The binder covers a broad surface of a bacterial peptidyl-prolyl cis-trans isomerase: a pocket lined with aromatic and aliphatic side chains, the polar rim around it, an exposed stretch of strand and loop, and part of the histidine-rich tail.

Target sequence: MSITKDTVVQFHYTLTEGETQLESTAGGDPMAYLHGHGNIIVGLEKAMEGKAPGDTFSVTVEPAQAYGERKADASQRISLKHLQGAKKWRPGMMAWVETDKGQRQVTVVKVGKFNADCDLNHPLAGKTLTFDIEIIETRPATAEEKSHGHAHGVGGHHH

Starting binder sequence: GAVEVLDLSERQRRRRRRAIRAAIRRLKHVLDTMGPAARVSASLELVMDAGLSLDQVERAIRERLPREEADRLVRYVRARLRLAGWPV

Co-folded model of the target and the binder:
């Protein structure tokens, strides 16, 4: 069936930035999501609309429809004692911090004696991304999936 | 909206640690007793709703499941979070 709102979609993808592959489901289980509920980035969800099992396509998504533009005001000076995940910090390292929305990963930009300047942007913010997609299977969502707003189960569990 | 890094009091940190441990115990029970769908749902809930780091969830998964099953679940959960816009 063609992908419309309330369709559960199983698909394979390869994610690239320029010539660099960032992630792929190739050789493993396909990904599953519930279409039409914002469960994947908006540029990809738009590209999925109307596709059907067996379709393959490529879509390039600009930051505004992917992980957002980088925000200069999304950086913060954080005490080193609040950074979790390492004993010694260097620029470029990823750390965990406690936030009002739970634990969150941040990027260390500059390390001072007692504090670090940290970037709270999504790691892929500001990046133009290309998805190469293969649609494997579609089905209608169950009443429970529609009520919860996301797909239940896993893609391709039996390979 | 901007995310605020918290400077928790000692009491708040103790309460937070207790909540995290309780959530991890619940996840471990699901990992021990239920199938792939429930494992995925419980793992995602801990990150998205309970605010645990993916590292904490991953550690629990690797403690309870055989290597191949753990690798598969962790890879799937990470990818699903990333596709949803989560910073992982």
């Amino acid at each position: 069936m063609s992908i419309t709102k309330d369709t559960v979609v199983q698909f394979h993808y390869t994610l690239t930035e320029g010539e660099t592959q960032l992630e792929s489901t190739a050789g493993g289980d396909p990904m599953a999501y519930l279409h039409g509920h914002g469960n994947i980035i908006v540029g990809l969800e738009k590209a999925m609309e109307g596709k059907a099992p067996g379709d393959t396509f490529s879509v390039t998504v600009e930051p505004a429809q992917a992980y957002g533009e980088r925000k200069a005001d999304a950086s913060q000076r954080i005490s080193l004692k609040h950074l979790q995940g390492a004993k010694k910090w260097r620029p470029g390292m990823m750390a965990w911090v406690e936030t009002d929305k739970g634990q969150r990963q941040v990027t260390v930009v500059k390390v001072g004696k007692f504090n670090a300047d940290c970037d709270l942007n999504h790691p892929l913010a500001g990046k133009t991304l290309t998805f190469d997609i293969e649609i494997i299977e579609t089905r209608p969502a169950t009443a429970e999936e529609k009520s919860h707003g996301h797909a239940h189960g896993v893609g391709g569990h039996h390979h | 909206g901007a995310v605020e890094v918290l400077d928790l009091s000692e009491r708040q940190r103790r309460r937070r640690r207790r909540a995290i441990r309780a959530a991890i115990r619940r996840l471990k029970h699901v990992l021990d007793t239920m199938g792939p769908a429930a494992r995925v749902s419980a793992s995602l809930e801990l990150v998205m709703d309970a605010g645990l780091s993916l590292d904490q969830v991953e550690r629990a998964i690797r403690e309870r499941l055989p290597r191949e099953e753990a690798d598969r679940l962790v890879r799937y959960v990470r990818a699903r979070l990333r596709l949803a816009g989560w910073p992982v």

All structures and effects on binding are computed estimates, presumably reasonable, and none is measured.

In the starting design, the first baseline, binder helix 4 places Leu83 in the pocket against target Tyr13, Met31 and Phe131. The binder's N-terminal loop pairs with the backbone of target Glu98 and Asp100, and helix 3 rests on target Trp96.

Candidate 1 carries D7Y + R82V, and its predicted affinity is lower. Binder Tyr7 rests against target His82, which the aspartate only grazed. In helix 4, Val82 keeps the backbone hydrogen bond to target Tyr67 but cannot replace the arginine's salt bridge to target Glu23. The lost charge pair may outweigh the new aromatic contact.

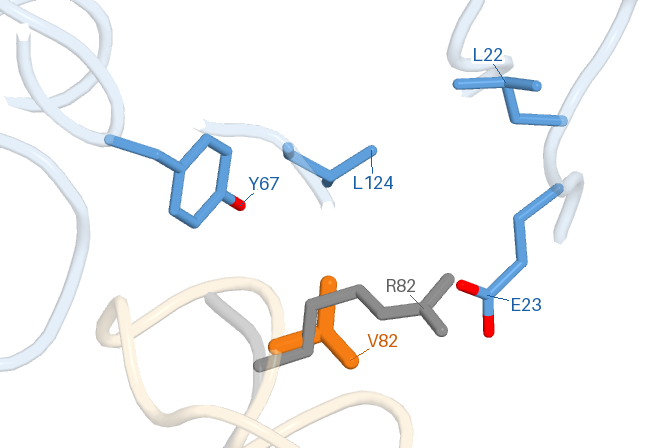
R82V beside target Glu23 and Tyr67, with the old side chain gray, the new one orange and target residues blue. These views use one predicted model apiece and draw its polar contacts as dashes; only those that persist from model to model count as bonds in the text.

With D55V + L83R, candidate 2 is expected to be a far weaker binder, and it cannot be placed reliably on the target. In the baseline, binder Asp55 hydrogen-bonds to target Trp96, which a valine side chain cannot do. Arginine at binder position 83 would bring a charge into a nonpolar pocket. Either could be responsible.

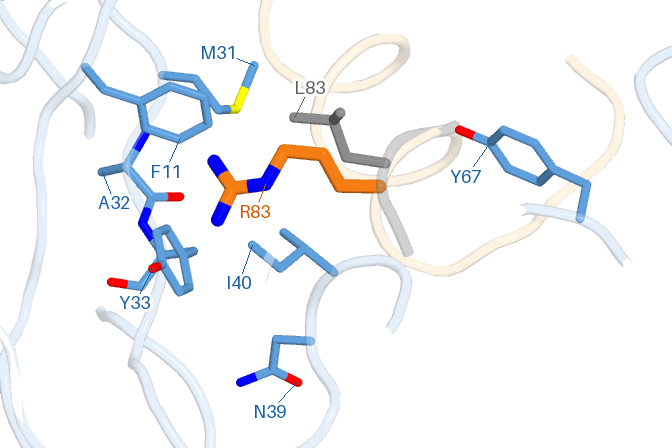
L83R laid onto the baseline pose, among target Phe11, Met31, Tyr33 and Ile40.

Predicted affinity rises in candidate 3, I20Y + L52A. Binder Ile20, in helix 1, has no lasting contact with the target, whereas the longer tyrosine hydrogen-bonds to target Glu98 and lies against both Glu98 and Gln103. Binder Arg13 also gains a hydrogen bond to target His82. Loop position 52 of the binder stays marginal, so the tyrosine is the likelier contributor, although it is not tested alone. Both substitutions enter the baseline.

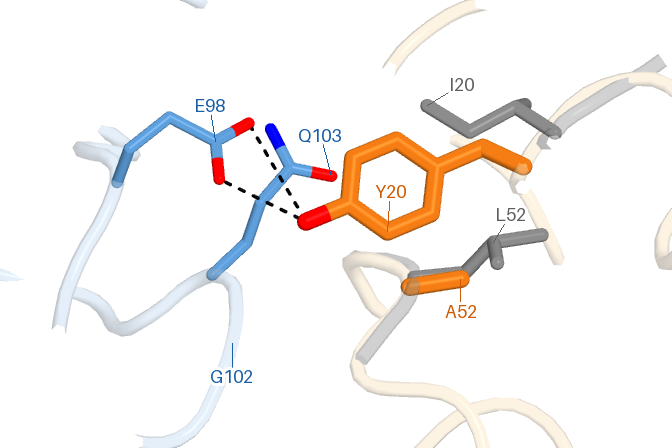
I20Y + L52A beside target Glu98, Gly102 and Gln103.

Candidate 4, L8K + Q56Y, is predicted to bind much more weakly. Binder Lys8 keeps the leucine's contact with target Glu98 and adds a salt bridge, while Tyr56 in helix 3 loses a faint contact with target Gln103. Contacts shift along the N-terminal loop, and binder Arg13 loses its hydrogen bond to target His82. These changes do not readily explain so large a drop, but they show that an added salt bridge need not improve a design.

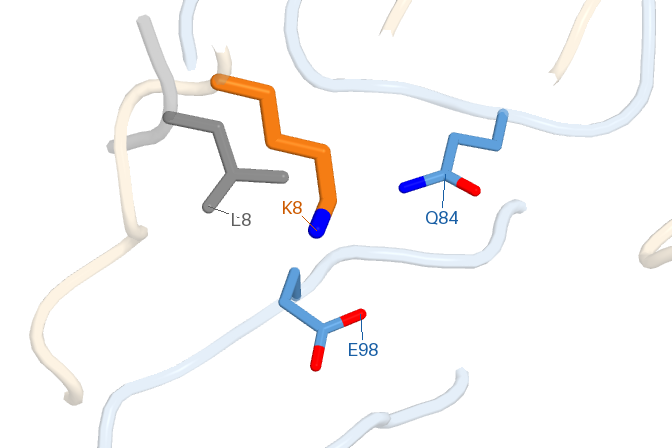
L8K with target Gln84 and Glu98.

For candidate 5, A79L + P87S, predicted affinity is higher. In helix 4, Ala79 scarcely reaches the pocket rim, whereas leucine lies against target Glu23 and Met31, plausibly filling spare room. In the binder's C-terminal loop, serine gives up the proline's packing against target Arg104 and His122. Binder Arg75 and Arg80 gain hydrogen bonds to the backbone of target Ser24 and Asn39, respectively. The pair is carried forward, with the share of each unresolved.

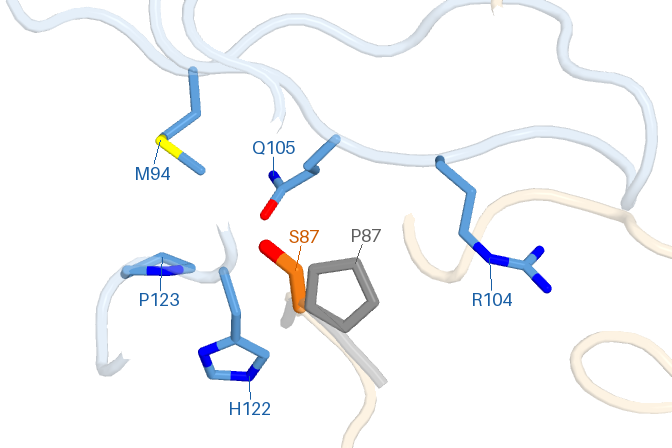
P87S near target Arg104, Gln105, His122 and Pro123.

Candidate 6 introduces L79E + L83K, and predicted affinity falls sharply. No dependable binding arrangement emerges. The two baseline leucines make largely nonpolar contacts, with binder Leu83 against target Phe11, Tyr13 and Met31. The glutamate would sit near the like charge of target Glu23, and the lysine would need to shed water to enter the pocket, both probably costly.

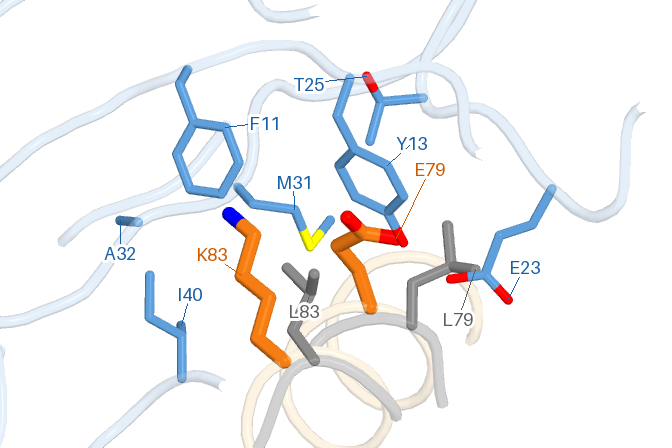
L79E + L83K laid onto the baseline pose, with target Phe11, Tyr13, Glu23 and Met31.

Q56M + L83I leaves the predicted affinity of candidate 7 essentially unchanged. Binder Ile83 keeps the backbone hydrogen bond with target Ile41 and the contact with Tyr13, while trading target Phe11 and Met31 for Ile40, Leu44 and Phe131. Binder Met56, like the glutamine, only brushes target Gln103. The pocket appears to accept another aliphatic side chain of the same size, but the baseline is retained.

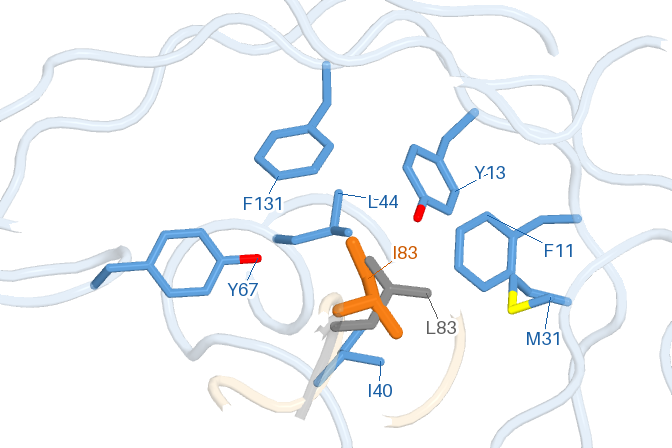
L83I among target Phe11, Tyr13, Met31, Ile40, Leu44 and Phe131.

Candidate 8, E4K + R75V, has a much lower predicted affinity. Binder Lys4 keeps the backbone pairing with target Asp100 and removes a close approach of two negative charges, which might seem helpful. However, a second hydrogen bond to Asp100 disappears, and binder Val5 loses its hold on target Gln76. In helix 4, Val75 forfeits the arginine's hydrogen bond to the backbone of target Ser24. These losses may exceed any benefit from reduced repulsion.

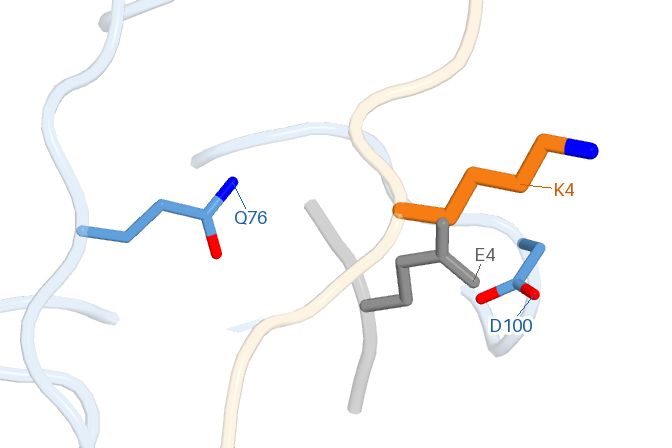
E4K beside target Gln76 and Asp100.

With G1S + L79F, candidate 9 is predicted to bind more weakly. The binder's first residue remains peripheral, near target Lys101. Binder Phe79 keeps contact with target Met31 but meets Thr25 in place of Glu23, and neighboring binder Arg80 loses its hydrogen bond to target Asn39. The rigid ring may fit this rim less well than leucine.

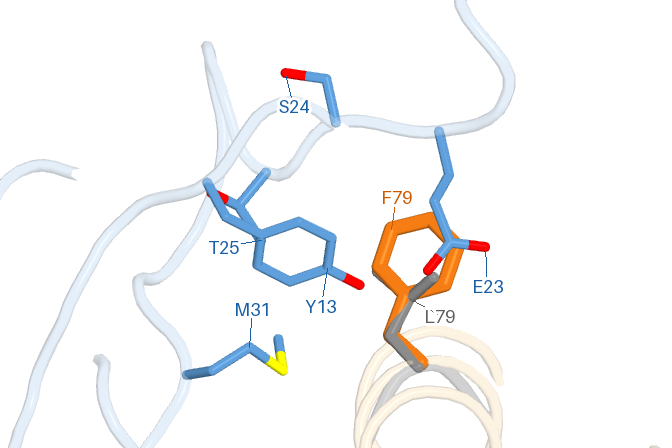
L79F with target Tyr13, Glu23, Thr25 and Met31.

Predicted affinity falls in candidate 10, R80W + V88L. Binder Arg80, in helix 4, hydrogen-bonds to the backbone of target Ala32 and Asn39 and lies against Met31 and Tyr33. Tryptophan retains only the Ala32 and Met31 contacts. The binder's terminal Leu88 gains a backbone hydrogen bond with target Gln105, yet this apparently does not compensate. Arginine's several hydrogen-bond donors may suit the exposed backbone better.

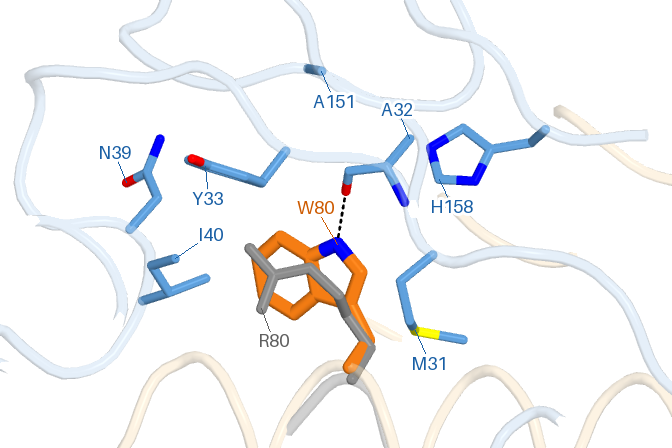
R80W near target Met31, Ala32, Tyr33 and Asn39.

Candidate 11 combines R16H + L83W and is expected to be a much weaker binder. Its position on the target is uncertain. Histidine is shorter than arginine and mostly neutral, so it is unlikely to preserve the salt bridge from binder Arg16, in helix 1, to target Glu98. Tryptophan is probably too bulky for a pocket that accommodates leucine or isoleucine.

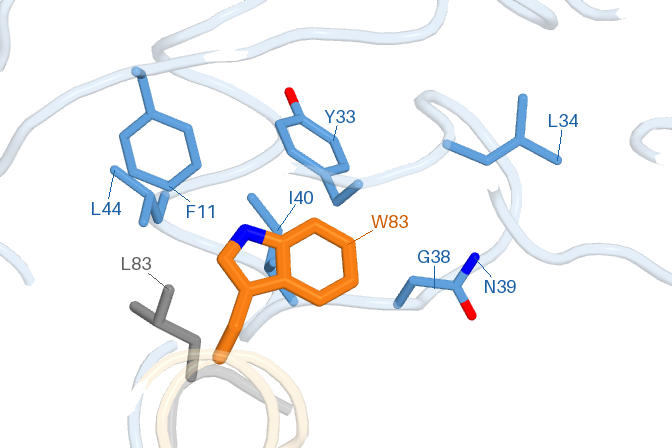
L83W laid onto the baseline pose, among target Phe11, Tyr33, Ile40 and Leu44.

R72H + Y76F, both in helix 4, lowers the predicted affinity of candidate 12. Binder His72 makes a hydrogen bond to target Asp29 where arginine made a salt bridge. Binder Phe76 still lies on target Met31 but lacks the hydroxyl that bonded to the backbone of target Ala32. Each substitution thus preserves contact while giving up a specific polar interaction, a plausible source of the decline.

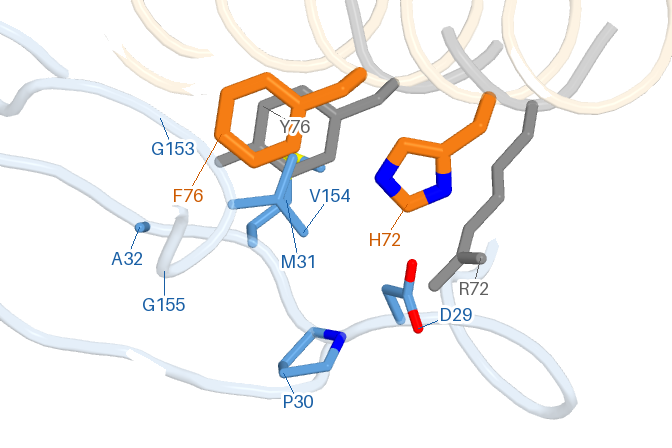
R72H + Y76F with target Asp29, Met31 and Ala32.

Candidate 13, L54F + W86Y, is predicted to bind more tightly. Both positions keep their partners: Phe54 in binder helix 3 lies on target Trp96, and Tyr86 in the binder's C-terminal loop contacts target Arg104 while its backbone bonds to target His122. Binder Gln56 and Ser87 gain hydrogen bonds to target Gln103 and Gln105, respectively. Aromatic packing and a better-seated loop are both possible explanations. This candidate becomes the baseline.

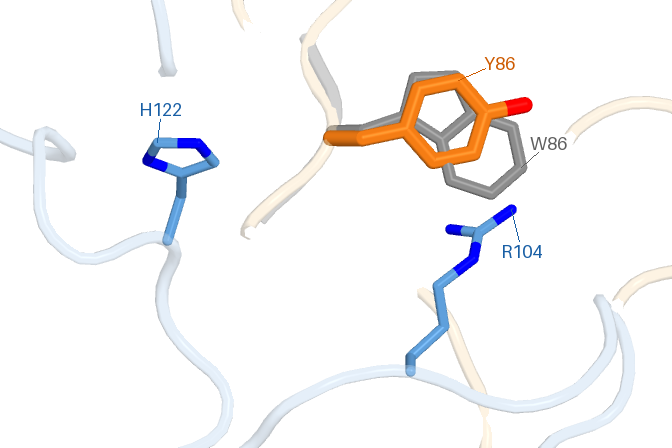
W86Y beside target Arg104 and His122.

In candidate 14, L6V + E45L, predicted affinity falls steeply. Binder Val6 keeps the backbone pairing with target Glu98, and Leu45 in helix 2 contacts target His150 as the glutamate did. Nearby in the N-terminal loop, binder Val3 loses contact with target Lys101, and binder Glu4 loses a hydrogen bond to target Asp100. Such modest changes leave the size of the effect unexplained.

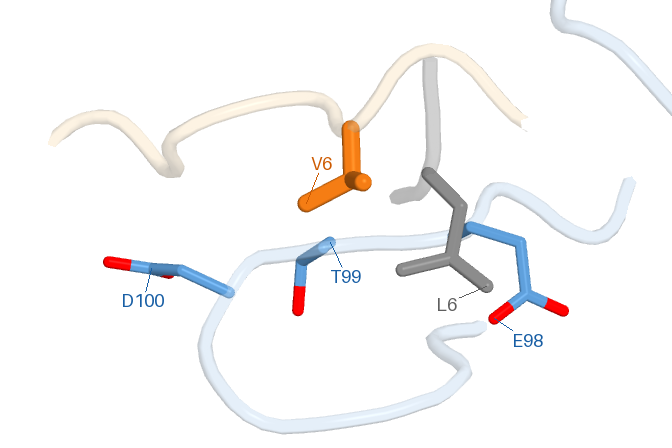
L6V along target Glu98, Thr99 and Asp100.

Candidate 15 restores two starting residues through Y86W + S87P, and its predicted affinity is lower. Binder Trp86 still contacts target Arg104 but loses the backbone hydrogen bond to target His122. Binder Pro87 rests against target His122 and Pro123 without the serine's hydrogen bond to Gln105. The reversal suggests that binder Tyr86 and Ser87 are useful as a pair, although it does not separate them.

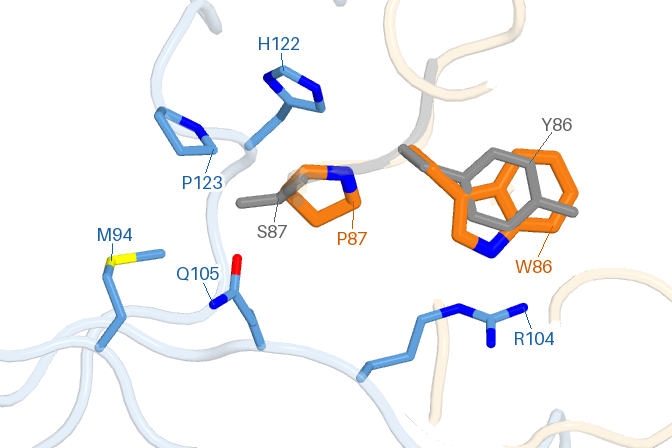
Y86W + S87P near target Arg104, Gln105, His122 and Pro123.

The best design overall is candidate 13, which carries I20Y + L52A + L54F + A79L + W86Y + P87S. It is predicted to bind far more tightly than the starting design, and its interface is modelled with confidence.

Final binder sequence: GAVEVLDLSERQRRRRRRAYRAAIRRLKHVLDTMGPAARVSASLELVMDAGASFDQVERAIRERLPREEADRLVRYVRLRLRLAGYSV

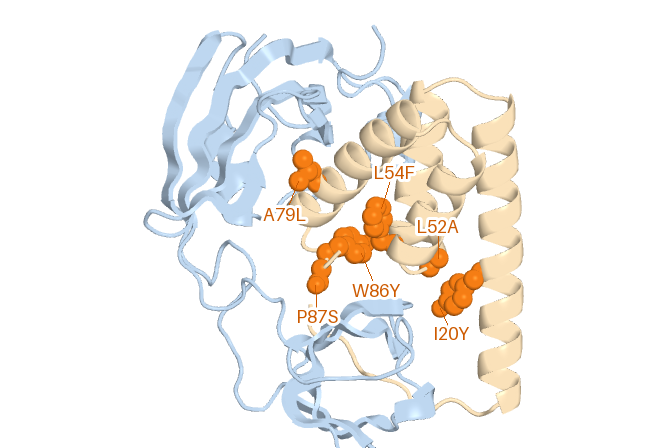
The whole final complex, with the target pale blue, the binder pale orange and side chains that differ from the start as orange spheres.

The predictions favor a binder whose helix 4 places a medium-sized aliphatic residue, leucine or isoleucine, in the pocket at position 83, with leucine at 79 on the rim. Around these, they favor binder Arg72 and Arg82 opposite target Asp29 and Glu23, and binder Arg75, Tyr76 and Arg80 as donors to exposed target backbone. On the strand and loop surface, the preferred design pairs its N-terminal backbone with the target's, engages target Glu98 through binder Arg16 and Tyr20, and meets target Trp96 with binder Phe54 and Asp55. Tyrosine and serine are preferred at binder positions 86 and 87.

Because substitutions come in pairs, these single-position preferences remain inferences. The predictions disfavor charged or bulky aromatic residues at binder positions 79 and 83, and the removal of polar contacts around the rim. They also suggest caution in the N-terminal loop, where candidates altering binder Glu4, Leu6 or Leu8 have much lower predicted affinity even though the main local contacts survive.